# Shaping a nanobody to fit T cell receptor alpha variable 39

How does a binder cover a surface that is oily in some places and polar in others? This site on T cell receptor alpha variable 39 mixes tyrosines, leucines and a phenylalanine with charged side chains and exposed backbone. Burying nonpolar surface is generally favorable, but a polar group that loses its water needs a new partner.

The target sequence: MKKLLAMILWLQLDRLSGELKVEQNPLFLSMQEGKNYTIYCNYSTTSDRLYWYRQDPGKSLESLFVLLSNGAVKQEGRLMASLDTKARLSTLHITAAVHDLSATYFCAVD

The starting nanobody: QVQLVESGGGLVQAEGSLRLSCLVSGDTSVVLAMGWYRQAPGKQREFVARIMHDGYTKYADSVRGRFTISKDNSKKTLYLQMGSLQPEDTAVYYCRLQGRGVYWGQGTQVTVSS

Structures and outcomes here are computed rather than measured, reflecting how a model rates each variant's predicted interface. A script chooses the mutations and applies them to the working design, the best so far. Numbering is sequential along each chain, and residues are the nanobody's unless marked as the target's.

## 1. What do S29E, D54I and Y56F do?

The variant scores below the starting design, which stays. Originally, S29 in CDR1 makes a backbone hydrogen bond to target Q55. In CDR2, D54 hydrogen-bonds to target Y51, and Y56 rests against target R49 and D110. The variant cannot be placed reliably, so its contacts offer no explanation.

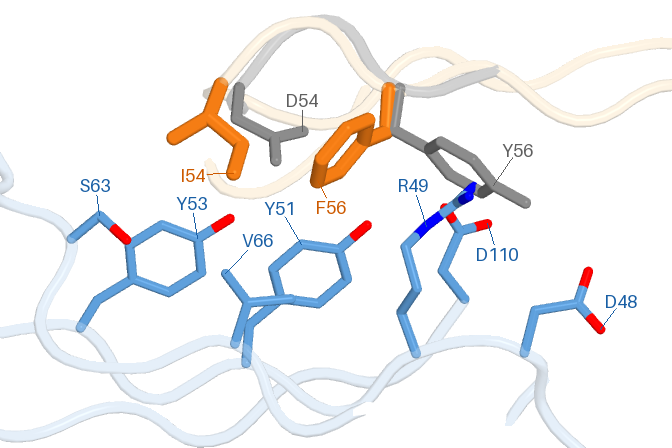
Y56F and D54I near target R49, Y51 and D110, with old side chains gray, new ones orange and target residues blue. Throughout, dashed lines are the polar contacts of just the one model drawn; the text follows the consensus of the predictions, so the two can differ.

## 2. How do H53F, D54P and R96Y fare?

They score far above the start and become the working design. In CDR2, F53 keeps histidine's contacts with target Y53 and L61, reaches target E62 and S63, and adds a backbone hydrogen bond to target Y53. P54 trades a hydrogen bond to target Y51 for contact with target S63. In CDR3, Y96 gives up a salt bridge to target D14.

Nearby, Y56 gains target Y51 and V66, and T57 gains a backbone hydrogen bond to target R49, though L32 loses target A108 and R50 stops packing against target D110. A less polar CDR2 plausibly sits better on these strands, but no single mutation can claim the gain.

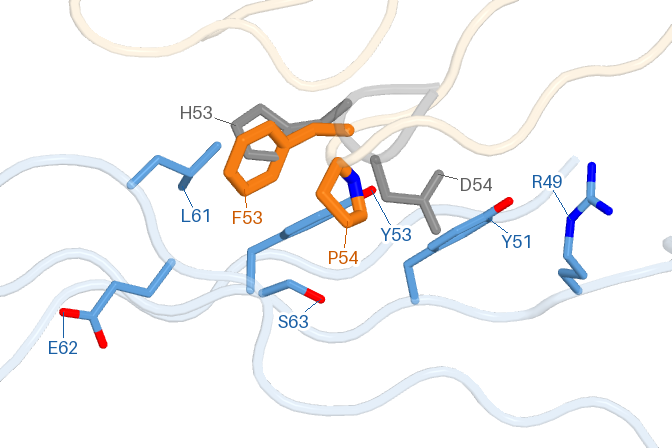
H53F and D54P beside target Y51, Y53, L61 and S63.

## 3. What about T57E, Q98I and R100F?

This set scores below the working design and is dropped. E57 keeps the backbone bond to target R49. As the pose shifts, CDR3 position 98 moves from target W10 to target L11, L20 and V22, while F100 only grazes target Q24 and Q55. Phenylalanine cannot make R100's hydrogen bond to target Q55, which may be part of the cost.

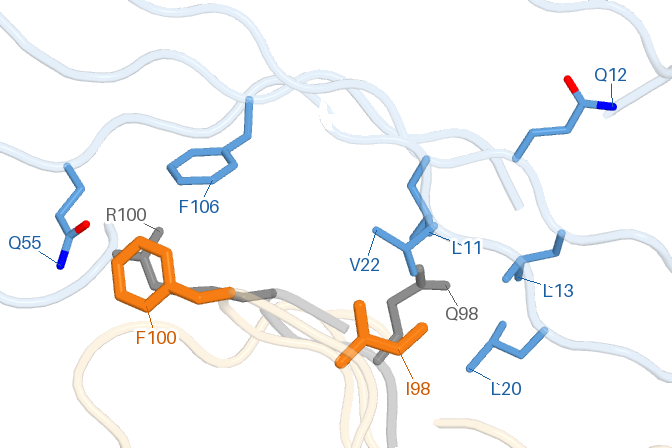
Q98I and R100F with target L11, L20, V22 and Q55.

## 4. What does R100G do alone?

It also scores below the working design, so R100 stays. Glycine loses the bond to target Q55 and holds no lasting contact, although Q98 gains target L13. The missing hydrogen bond is a likely cause, and a more flexible loop could contribute.

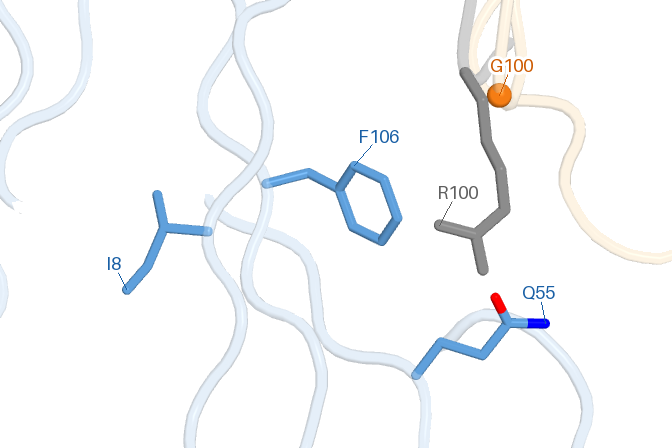
R100G near target I8, Q55 and F106.

## 5. What follows from the reversal Y96R?

The two designs score about level, and Y96 is kept. Tyrosine has no stable partner, whereas arginine hydrogen-bonds to the backbone of target Q12. Q98 and R100 also pick up target L11 and L9, respectively. The tie suggests that variant 2 owes its gain to the CDR2 pair.

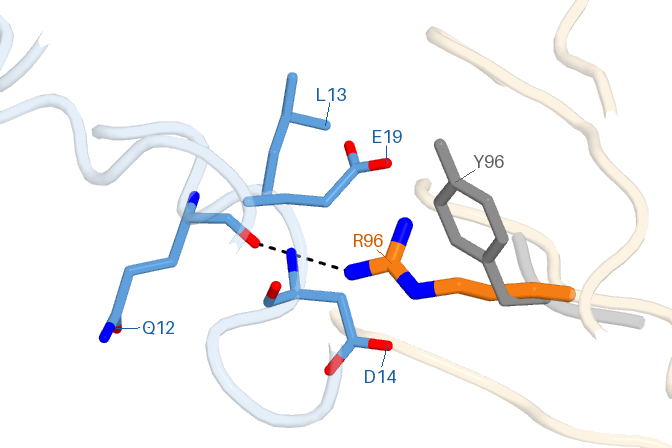
Y96R beside target Q12, L13 and D14.

## 6. And Y96I?

Again the score holds about steady, and the working design stands. Neither tyrosine nor isoleucine keeps a contact with the target, so there seems little to lose here.

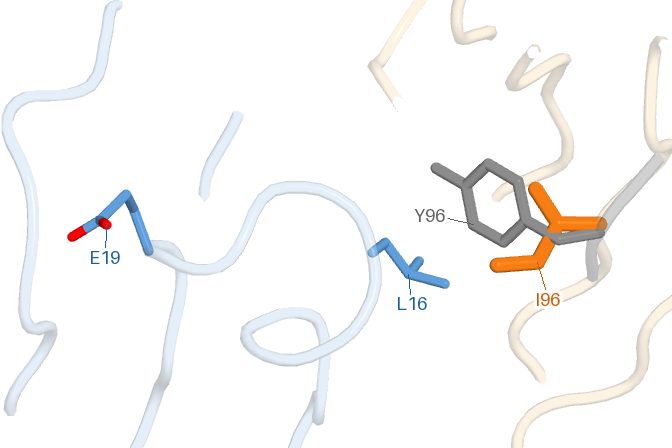
Y96I with target L16 and E19.

## 7. How does L32F compare?

L32F scores above the working design and is carried forward. Both side chains lie against target Y53, L61 and F106, with phenylalanine touching target L11 in place of W10. Its larger, flat ring probably fills this aromatic, nonpolar patch better.

The surroundings adjust too. S29 forms a backbone-to-backbone hydrogen bond with target L61, R50 meets target L13 and Q98 meets target L20, while V30 leaves target F106.

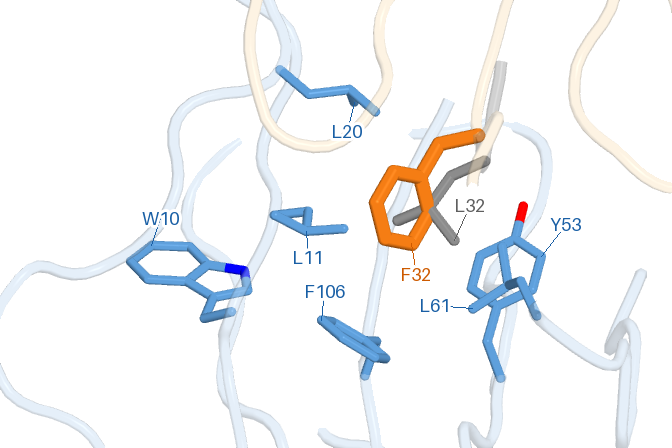
L32F among target Y53, L61 and F106.

## 8. What does S29Q change?

The score is essentially unchanged, so serine stays. Glutamine preserves the contact with target S60 and the backbone pairing with target L61, and adds a hydrogen bond to the backbone of target G58. That bond may only repay the cost of displacing water.

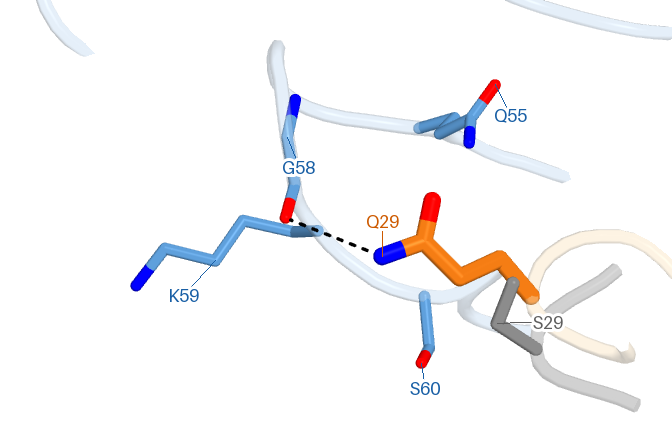
S29Q beside target G58, K59 and S60.

## 9. What if S29Q comes with V30T and Q98R?

Together they score above the working design, and all three are adopted. Q29 again bonds to target G58 and L61, now with a backbone hydrogen bond to target Q55 as well. Where V30 only brushes target Q55, the similarly sized T30 packs against it and hydrogen-bonds to it. R98 loses glutamine's bond and packing with target L20 and just skims target L11.

Since S29Q alone is neutral, the gain seems to need at least one of its companions. Threonine's hydroxyl is an appealing explanation, but it is not tested separately.

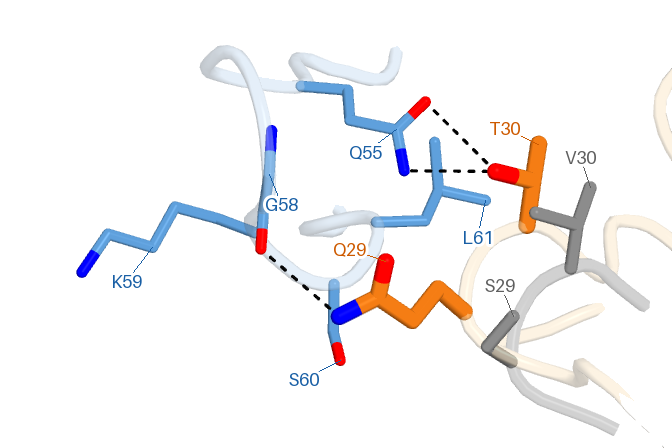
S29Q and V30T near target Q55, G58 and L61.

## 10. Where do F32L, F53R and P54D land?

They score far below the working design and are discarded. L32 still reaches the nonpolar patch, but R53 loses target E62 and S63 and the backbone bond to target Y53. D54 hydrogen-bonds to target Y51 while giving up proline's contacts with target S63 and V66. The pose shifts, and Y56 loses target Y51 and V66. Undoing so much CDR2 packing probably contributes to the fall.

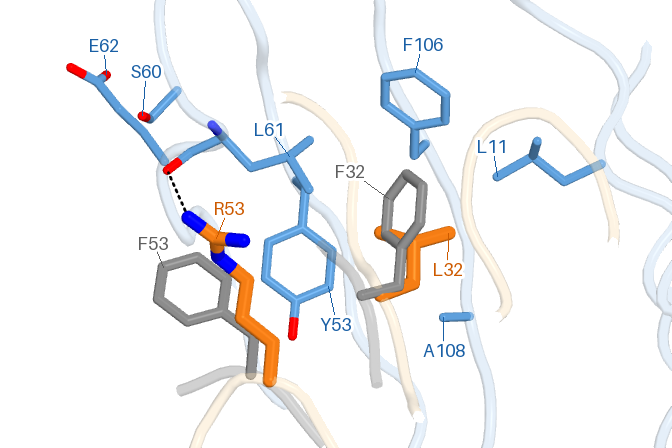
F32L and F53R with target Y53, L61, E62 and F106.

## 11. What comes of Q29R, F32Y and Y56T?

The result scores far below the working design, which remains in place. The mutations alter Q29, with its hydrogen bonds, add a hydroxyl to the ring beside target L61, and remove the ring that spans target R49, Y51, V66 and L68. Any of these could matter, but there is no trustworthy pose to tell.

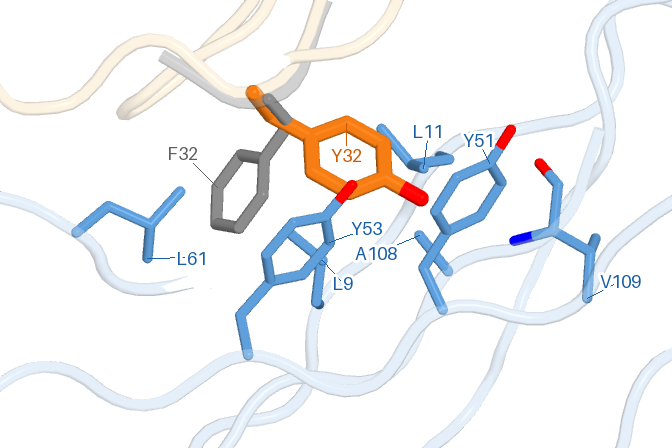
F32Y laid onto the earlier design's pose, near target Y53 and L61.

## 12. How about F32M, F53K and Y56F?

This variant also scores far below the working design and is set aside. Two rings that contact target Y53 and L61 become flexible chains, one of them charged, and Y56 loses its hydroxyl. Poorer nonpolar packing is a reasonable guess, though the predicted placement is too uncertain to confirm it.

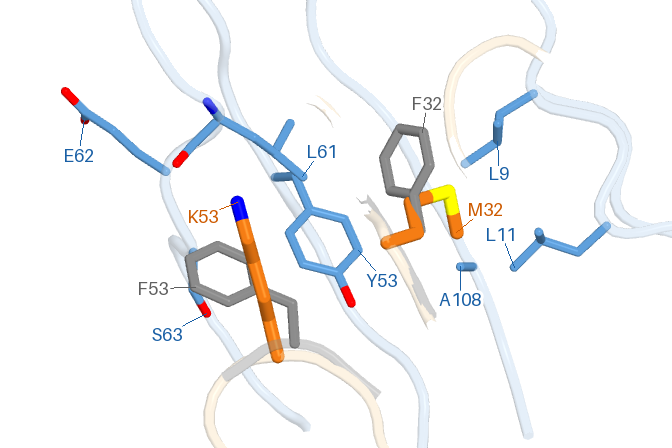
F32M and F53K laid onto the earlier design's pose, beside target Y53, L61 and S63.

## 13. What happens with T30D, F32I and R100Y?

The score falls far below that of the working design, so none is kept. D30 loses threonine's bond to target Q55, I32 retains only target Y53 from the nonpolar patch, and Q29 loses its bond to target G58. Y100 preserves the bond to target Q55 and adds contact with target F106, so the CDR1 changes look the likelier cause.

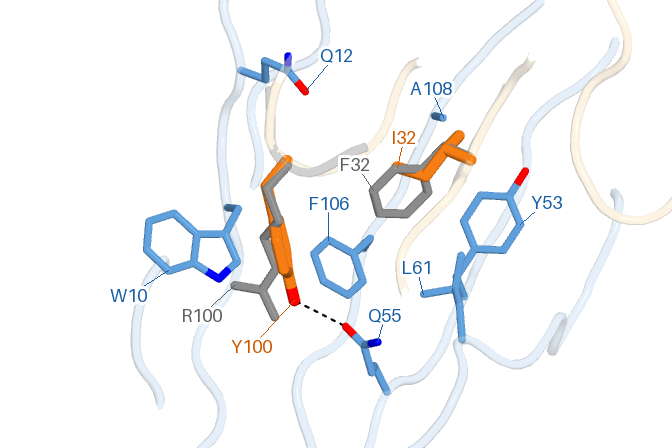
F32I and R100Y among target Y53, Q55, L61 and F106.

## 14. What does Y96R do in this background?

It scores on a par with the working design, and tyrosine stays. Arginine makes only glancing contact with target L16, where tyrosine has no lasting partner, consistent with a peripheral position.

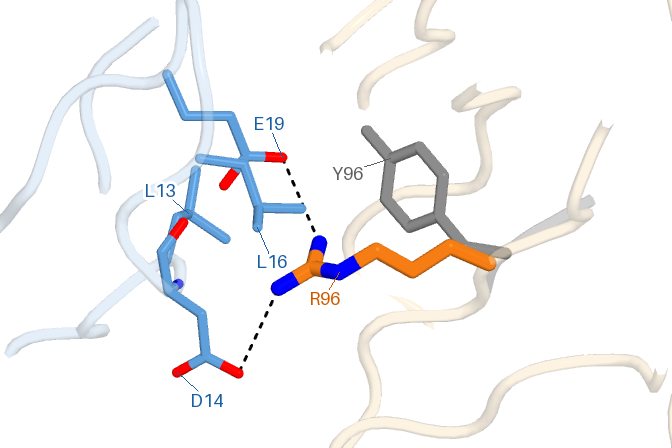
Y96R near target D14, L16 and E19.

## 15. How do Y56Q, Y96R and R98Y combine?

They roughly tie with the working design and are not adopted. Q56 keeps target R49, Y51 and V66 but loses target L68. R96 gains target E19, and Y98 exchanges a faint touch on target L11 for packing against target L13 and L20. Either position 56 can manage without a ring, or the other mutations offset its loss.

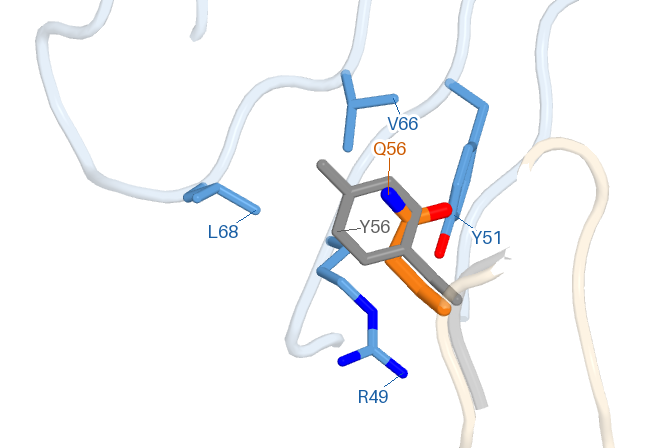
Y56Q beside target R49, Y51, V66 and L68.

## 16. What is the effect of A33F?

The variant scores about the same, leaving alanine in place. A33 has no stable contact, while phenylalanine reaches target L13. That extra contact apparently adds little.

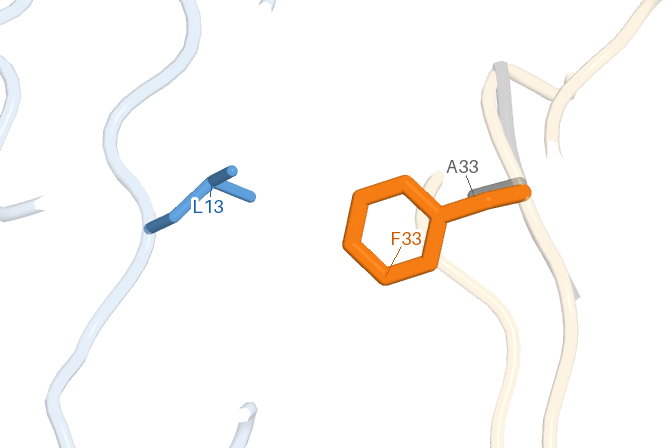
A33F next to target L13.

## The resulting design

Variant 9 is the best overall, scoring far above the start with a confidently predicted interface. It carries S29Q, V30T, L32F, H53F, D54P, R96Y and Q98R.

Its sequence: QVQLVESGGGLVQAEGSLRLSCLVSGDTQTVFAMGWYRQAPGKQREFVARIMFPGYTKYADSVRGRFTISKDNSKKTLYLQMGSLQPEDTAVYYCYLRGRGVYWGQGTQVTVSS

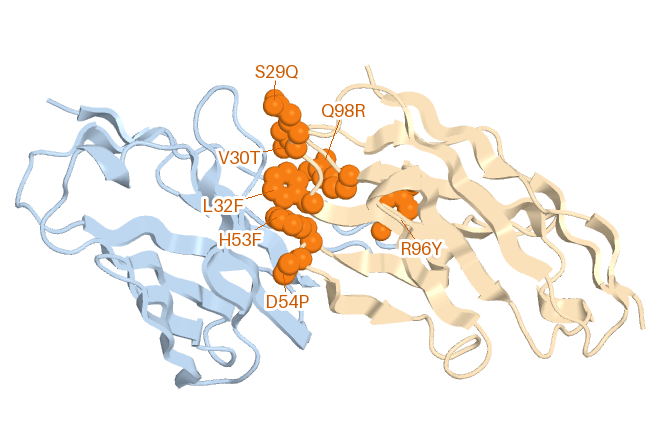
The whole final complex, with the target pale blue, the nanobody pale orange and side chains that differ from the start as orange spheres.

## What this target wants from a binder

The predictions favor an aromatic center, with F32 and F53 sharing target Y53 and L61, and F32 extending to target F106. Only F32 is tested alone. Beside them, compact P54 and a sizeable residue at 56 cover target Y51 and V66. M52 and K58 also contact the target, the latter through a salt bridge to target D48, but neither is varied.

Around that center, the predictions favor hydrogen-bonding side chains at 30 and 100 facing target Q55, with backbone bonds from positions 29 and 57. Position 96 accepts tyrosine, arginine or isoleucine, and extra contacts with target L11 to L20 bring no dependable gain. They argue against stripping the side chain from 100, and against combinations that replace F32 or put a charge at 53.